# Editing a minibinder against a bacterial nuclear transport factor 2 family protein

The target was a bacterial protein of the nuclear transport factor 2 family: MLTSDNLATDLIQHDPEIADGIASLRAALNEAQNGAPRIAHQKLHRVLAEGNFALCMIEGRRDGQHAGLFSLFRLADGKIVEHWTTCTPIPPRNEWKNDNGKF

The starting binder was a 94-residue minibinder: DLLALFVRFLEDVAQVDDHPEDGDYNIKEALEVARQAYEIAKEVLKKSGASKKKIRKARREYRRIKRKIKKSKSYEELQSILFQDVFFFFLGIN

The predicted pose of the binder on its target:
């Protein structure tokens, strides 16, 4: 496997299910599973920014599971260059111990 | 700078609210967010010296995205288009 010094990547990926690069992220977002997008961003609830980072708090589905999808992006030189995702399930409403949810 | 513009775009996406009794309104709002993102992407490409081919590719992507928005059947689909397809304007500015 080539090192990053020998094969430049245009986006550093920290989601273990997605390979480095913009093309790999685009492919993952276009992937279908059982007739539906494998990863669907259904509502962007909040955006926070600090320094060169933007954090998106997103409600959606991943692998058929209703989930909170928190995505962190780093920008450099006018480009999005790094991406992290944390995905946690949203349980059925009757299991919630508060009325606020994940957003 | 581009971070501020990107964050503003994301905030605009977050503020496209669901009006379930007025699907045409939801579509119009999504089209406006997409238009603003396209104008930003176009200006960034021009200032960075991007080739005419890159600028033309961005315009083709914008037309494709507009068609998807106009054919959308739900608010969730509009949000997905804005975050996933329009988002790639900003990724594709490379």
């Amino acid at each position: 496997m080539l090192t990053s010094d020998n094969l430049a990547t245009d986006l550093i990926q920290h989601d273990p299910e997605i390979a480095d690069g913009i093309a790999s992220l685009r492919a993952a977002l276009n992937e279908a599973q059982n007739g539906a997008p494998r990863i669907a961003h259904q509502k962007l609830h909040r955006v926070l920014a600090e320094g060169n980072f933007a954090l998106c708090m997103i409600e959606g589905r991943r692998d058929g599971q209703h989930a909170g999808l928190f995505s962190l992006f780093r920008l450099a030189d006018g480009k999005i260059v790094e991406h992290w995702t944390t995905c946690t399930p949203i349980p059925p409403r009757n299991e919630w111990k508060n009325d606020n949810g994940k957003f | 700078d581009l971070l501020a513009l990107f964050v503003r775009f994301l905030e605009d996406v977050a503020q496209v609210d669901d009006h379930p009794e007025d699907g045409d309104y939801n579509i119009k709002e999504a089209l406006e967010v997409a238009r603003q993102a396209y104008e930003i992407a176009k200006e960034v490409l021009k200032k960075s010296g991007a080739s005419k081919k890159k600028i033309r590719k961005a315009r083709r992507e914008y037309r494709r995205i507009k068609r998807k928005i106009k054919k959308s059947k739900s608010y969730e689909e509009l949000q997905s288009i804005l975050f996933q397809d329009v988002f790639f304007f900003f990724l594709g500015i490379n």

The site combined a hydrophobic strand surface (target Leu44, Val47, Cys56, Ile58, Phe73, Leu75 and Ile80), a more polar stretch from His41 to Lys43, and a helix carrying Ile22, Leu25, Arg26 and Leu29. The binder met it mainly with helices 1 and 4. None of these binders was made or tested, so every structure and binding effect is a prediction. Each design was built on the running best and compared with it.

## The start of helix 1 and the polar strand

The first edit, L2S, replaced a leucine that rested against target Gly78. It was predicted to weaken binding. The serine kept that contact and hydrogen-bonded to the glycine's backbone, but this probably did not repay the lost nonpolar surface.

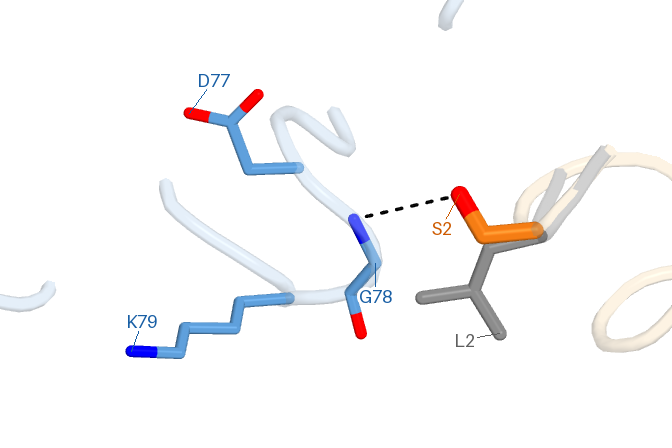
L2S beside target Asp77, Gly78 and Lys79, with the old side chain gray, the new one orange and target residues blue. Only one of the repeated predictions is pictured each time, with dashes for its possible hydrogen bonds; the text counts only contacts that most of the models share.

The next design combined L3Q, A14I, Q79R and G92S. Leu3 had touched target Asn52 and Leu75, Ala14 had met Lys43 and Leu44, and Gln79 had lain along the target's Gln42 to Leu44; binder Gly92 had no steady partner. Binding was predicted to be much weaker. No reliable placement emerged, and no single edit could be blamed.

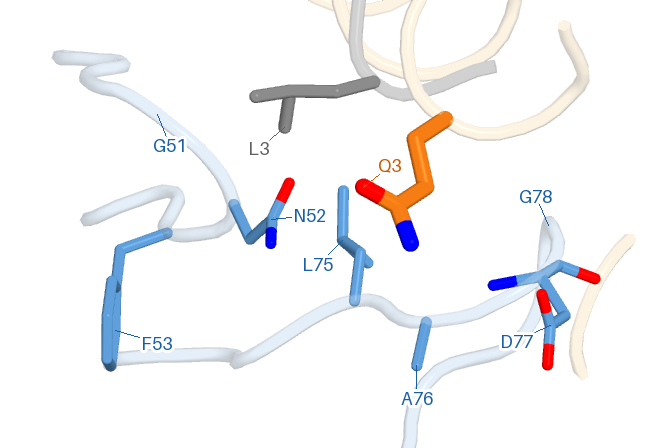
L3Q near target Asn52 and Leu75.

L3A shortened the leucine lying against target Asn52 and Leu75. Predicted binding was essentially unchanged. Alanine still reached Leu75, suggesting that the rest of the leucine had contributed little.

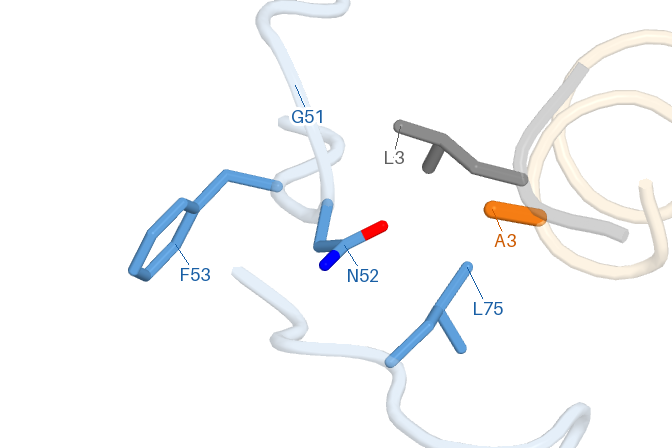
L3A with target Gly51, Asn52, Phe53 and Leu75.

Q79K replaced a glutamine that touched target Gln42 and Lys43 and hydrogen-bonded to the backbone of Leu44. This was predicted to impair binding severely. The binder could not be placed with confidence. Lysine cannot accept a hydrogen bond as an amide can, and its charge may have been unwelcome beside target Lys43.

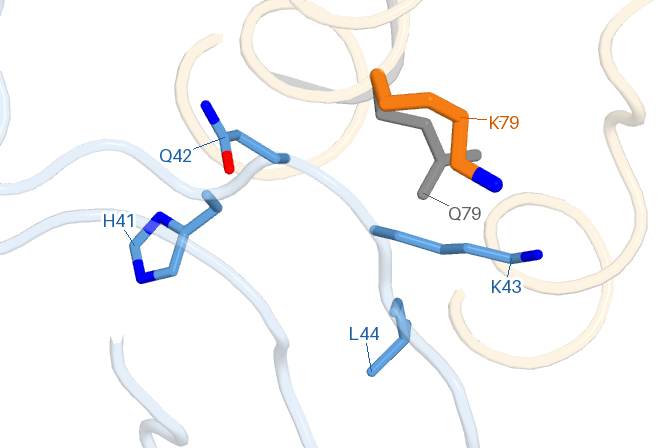
Q79K alongside target Gln42, Lys43 and Leu44.

## The binder's loop and the hydrophobic centre

D17S changed a loop aspartate that only grazed target Lys43. The design was predicted to bind more tightly and became the running best. Serine had no steady target contact, but binder Ser80 and Gln84 gained hydrogen bonds to the backbones of target His41 and Ile39, respectively, while binder Tyr75 lost its bond to Lys43. The benefit may have been indirect.

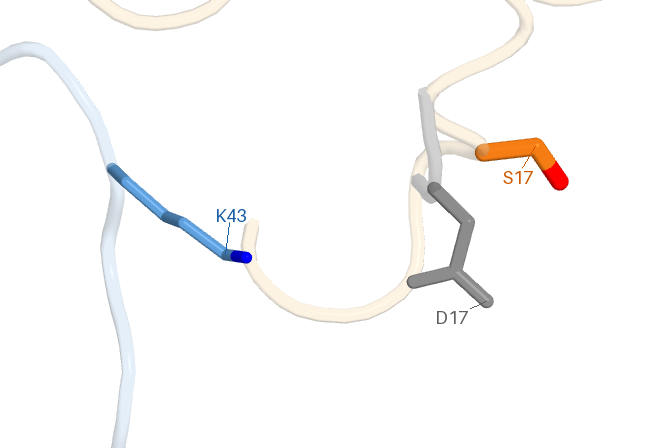
D17S near target Lys43.

F83Y added a hydroxyl to a ring seated among target His41, Cys56, Ile58 and Phe73. It was predicted to bind far worse. Tyrosine kept only His41 and Ile58, and the newly gained backbone hydrogen bonds disappeared. In these surroundings, the hydroxyl may have pushed the ring out of its seat.

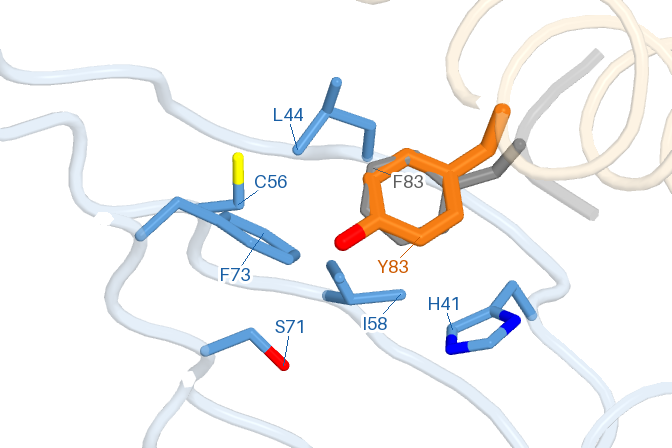
F83Y among target His41, Cys56, Ile58 and Phe73.

L2K, L10M, A14L and L91P came together. Leu2 had touched target Leu75, Gly78 and Lys79; Leu10, target Leu44, Val47 and Cys56; Ala14, target Leu44; and Leu91, target Ile22 and Ile80. The set was predicted to weaken binding greatly. Binder Leu14 reached target Arg46, but Met10 lost target Leu44, Lys2 shifted toward target Asp77, and Pro91 gave up both hydrophobic partners. Proline also disrupts helices, though its share of the damage was not isolated.

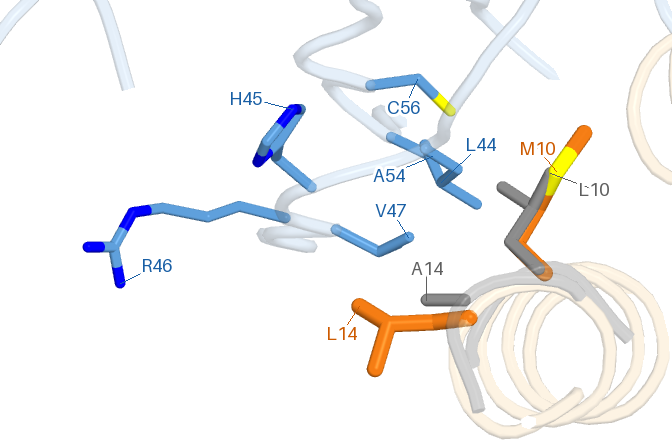
L10M and A14L beside target Leu44, Arg46, Val47 and Cys56.

Another design introduced V7Y, L10Y, S80F and F88W. Val7 had touched target Ala49, Leu10 had covered target Leu44, Val47 and Cys56, Ser80 had hydrogen-bonded to target His41, and Phe88 had leaned on the target's helix. It was predicted to bind much more weakly. No dependable complex was found, perhaps because so many larger side chains crowded the interface.

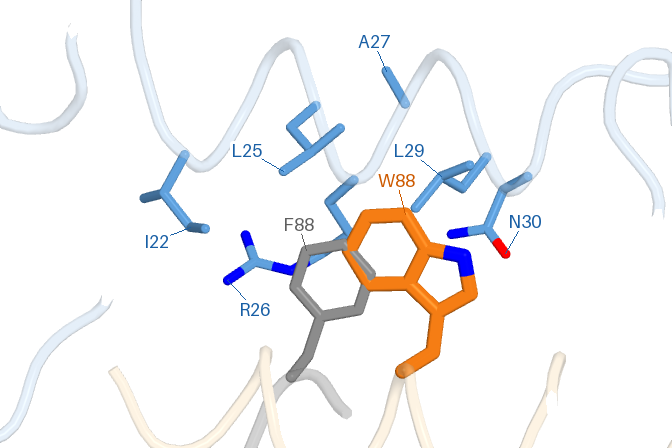
F88W facing target Ile22, Leu25, Arg26 and Leu29.

## Along helix 4

F87V removed a ring that contacted target Phe73 and Ile80. The edit was predicted to improve binding greatly, and it joined D17S in the running best. Valine made no steady target contact, while binder Phe83 regained its earlier contact with target Leu44. The large ring may have kept its neighbours from settling, although the contacts hardly explained so big a gain.

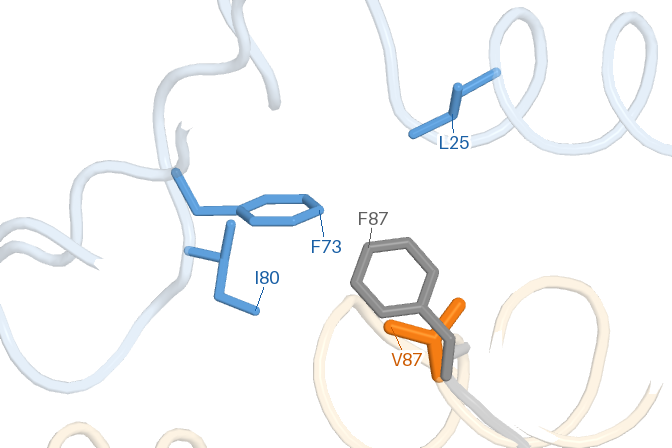
F87V near target Leu25, Phe73 and Ile80.

F88E put a charge in place of the ring covering target Ile22, Leu25, Arg26 and Leu29. The design was predicted to bind about as well as the running best and was not kept. Glutamate formed a salt bridge with Arg26, which plausibly offset the lost hydrophobic contact.

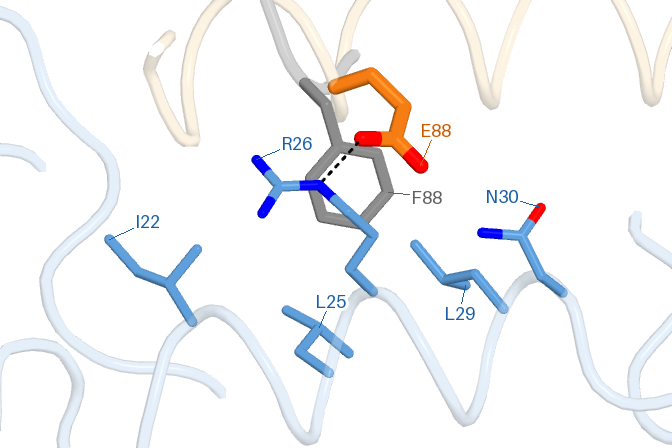
F88E with target Ile22, Leu25, Arg26 and Leu29.

F88V replaced the same ring on the target's helix with a small, branched side chain. This was predicted to impair binding sharply. Valine only brushed target Arg26, and binder Glu61 lost its salt bridge to that arginine. Valine apparently offered neither the reach of phenylalanine nor the compensating charge of glutamate.

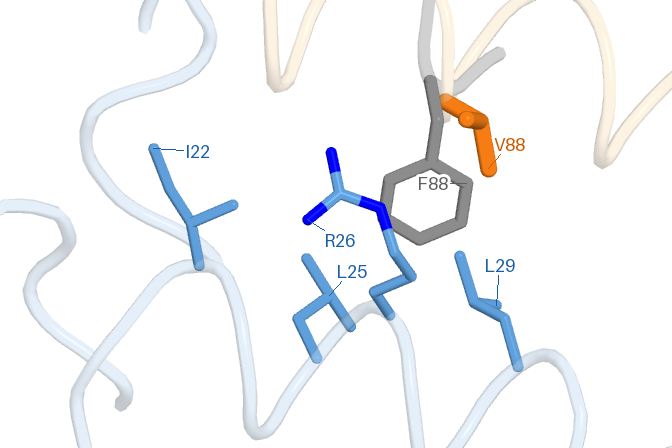
F88V opposite target Ile22, Leu25, Arg26 and Leu29.

F83N exchanged the ring among target His41, Leu44, Cys56, Ile58 and Phe73 for a small amide. Predicted binding became far weaker. The binder had no convincing placement, probably because asparagine was too short and polar to cover this patch.

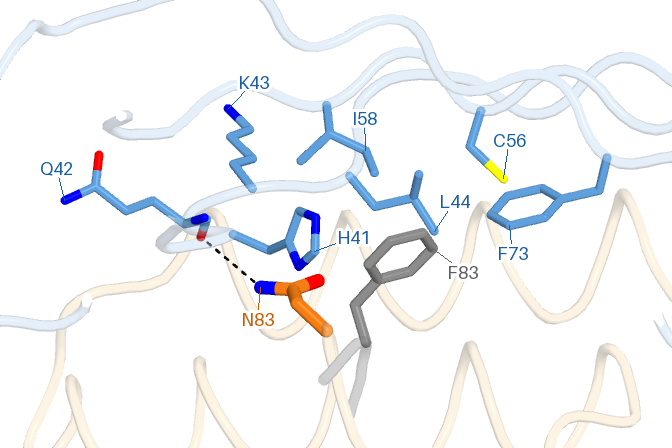
F83N among target His41, Leu44, Cys56, Ile58 and Phe73.

Y75F removed the hydroxyl from a tyrosine resting against target Lys43. The design was predicted to bind worse. Phenylalanine made only glancing contact with target Gln42 and Lys43. The hydroxyl may have suited this polar edge, even though it had no hydrogen bond to Lys43 in the running best.

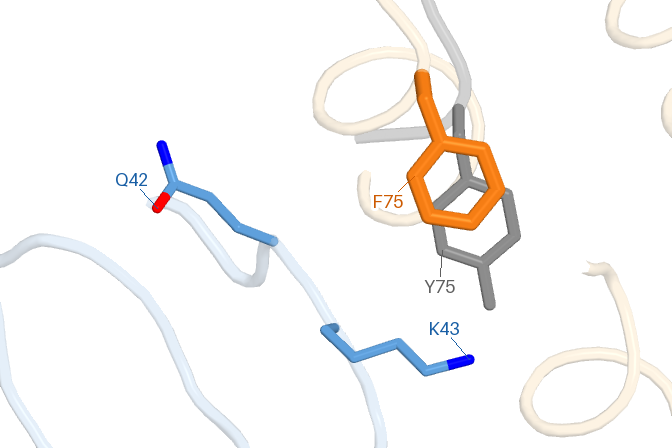
Y75F next to target Gln42 and Lys43.

Q84E altered a glutamine that hydrogen-bonded to the backbones of target Leu29, Ile39 and His41. It was predicted to weaken binding. Glutamate retained a hydrogen bond to His41 but lost the backbone bonds and the Leu29 contact, likely because a carboxylate cannot donate hydrogen bonds to backbone carbonyls.

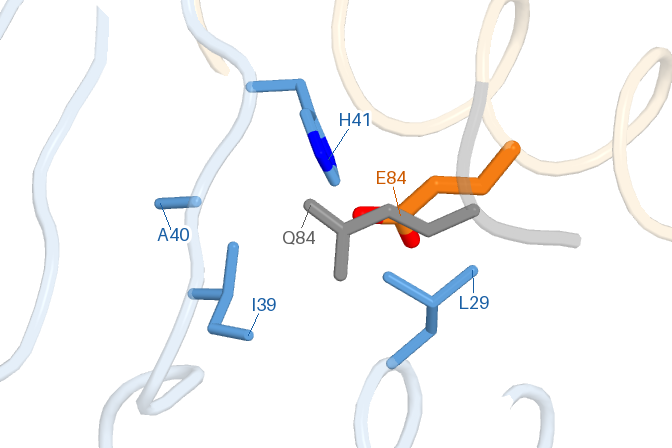
Q84E with target Leu29, Ile39, Ala40 and His41.

## Helices 1 and 4 across the strands

L3F, F83Y, Q84L and F88E were then combined. Leu3 had touched target Asn52 and Leu75, Phe83 had occupied the central patch, Gln84 had bonded to the target's backbone, and Phe88 had covered the target's helix. Together they were predicted to strengthen binding, and all four entered the running best.

Binder Phe3 spread over target Ala49, Gly51 to Ala54, and Leu75. Binder Tyr83 touched target His41, Cys56 and Ile58, Leu84 met target Leu29, and Glu88 paired with target Arg26. Binder Phe90 also gained a backbone hydrogen bond with target Ile80. No edit could be credited alone. Tyrosine at 83 had been costly earlier, so its changed surroundings, including binder Val87, may have accommodated it.

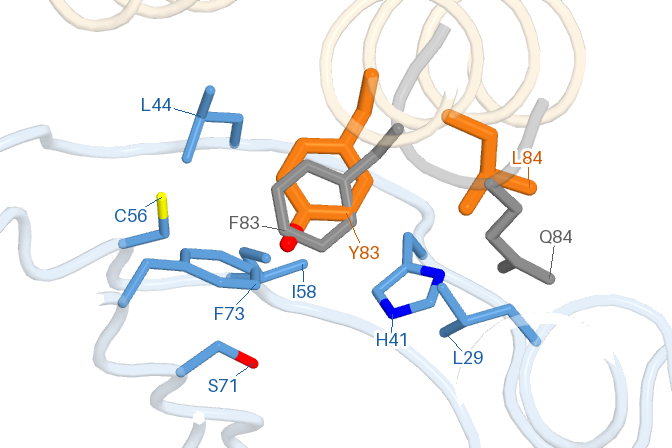
F83Y and Q84L near target Leu29, His41, Cys56 and Ile58.

Y83L replaced the tyrosine lying against target His41, Cys56 and Ile58. Binding was predicted to stay about the same, and the running best stood. Leucine kept His41 and Ile58, suggesting that hydrophobic bulk could serve here without an aromatic ring.

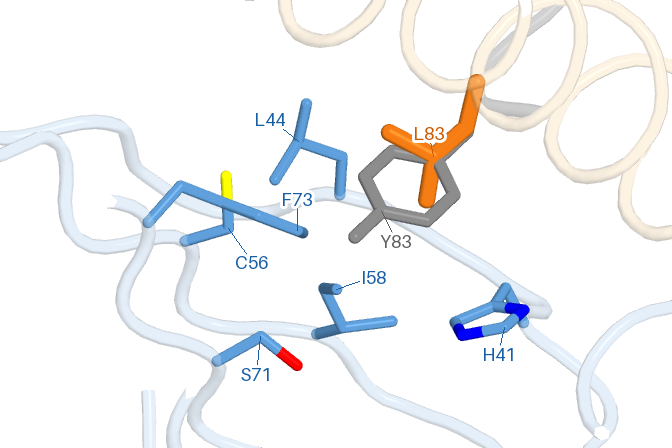
Y83L with target His41, Cys56 and Ile58.

L2I, F6V, Y75V and Y83D were tried together. Leu2 had touched target Gly78; Phe6, target Ala54, Phe73, Leu75 and Ile80; Tyr75, target Lys43; and Tyr83, the central patch. The design was predicted to bind far more weakly. Its position on the target was uncertain. Removing three rings and putting a charge against hydrophobic residues could each have contributed.

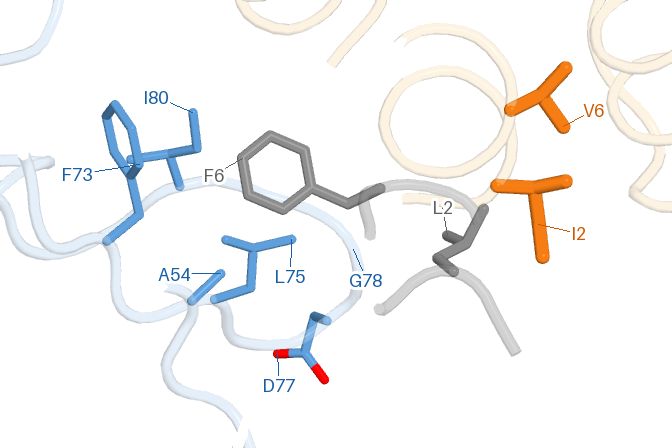
F6V and L2I, laid onto the earlier design's pose, near target Ala54, Phe73, Leu75, Gly78 and Ile80.

## The whole interface

The overall best carried L3F, D17S, F83Y, Q84L, F87V and F88E. It was predicted to bind far better than the start, with a confidently modelled interface.

Its sequence was: DLFALFVRFLEDVAQVSDHPEDGDYNIKEALEVARQAYEIAKEVLKKSGASKKKIRKARREYRRIKRKIKKSKSYEELQSILYLDVVEFFLGIN

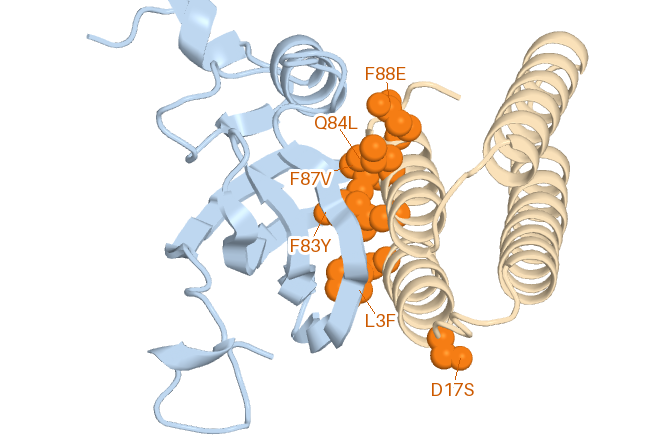
The final complex, with the target pale blue, the binder pale orange and side chains that differ from the start as orange spheres.

The predictions favored a hydrophobic face across the target's strands, supplied by binder positions 3, 6, 7, 10, 83, 90 and 91, though several of these were never edited alone. Position 83 suited a sizeable, largely nonpolar side chain, with tyrosine depending on context. Its neighbour at 87 did much better as valine than as phenylalanine.

At the edges, the predictions favored binder Leu2 near target Gly78, serine at binder position 17, and binder Tyr75 and Gln79 beside target Lys43. Position 84 worked as a hydrogen-bonding glutamine or, in combination, as a leucine against target Leu29. Position 88 needed a ring to cover the target's helix or a glutamate to pair with its Arg26. The choices to avoid were serine at 2, phenylalanine at 75, lysine at 79, a small polar residue at 83, glutamate at 84 and valine at 88.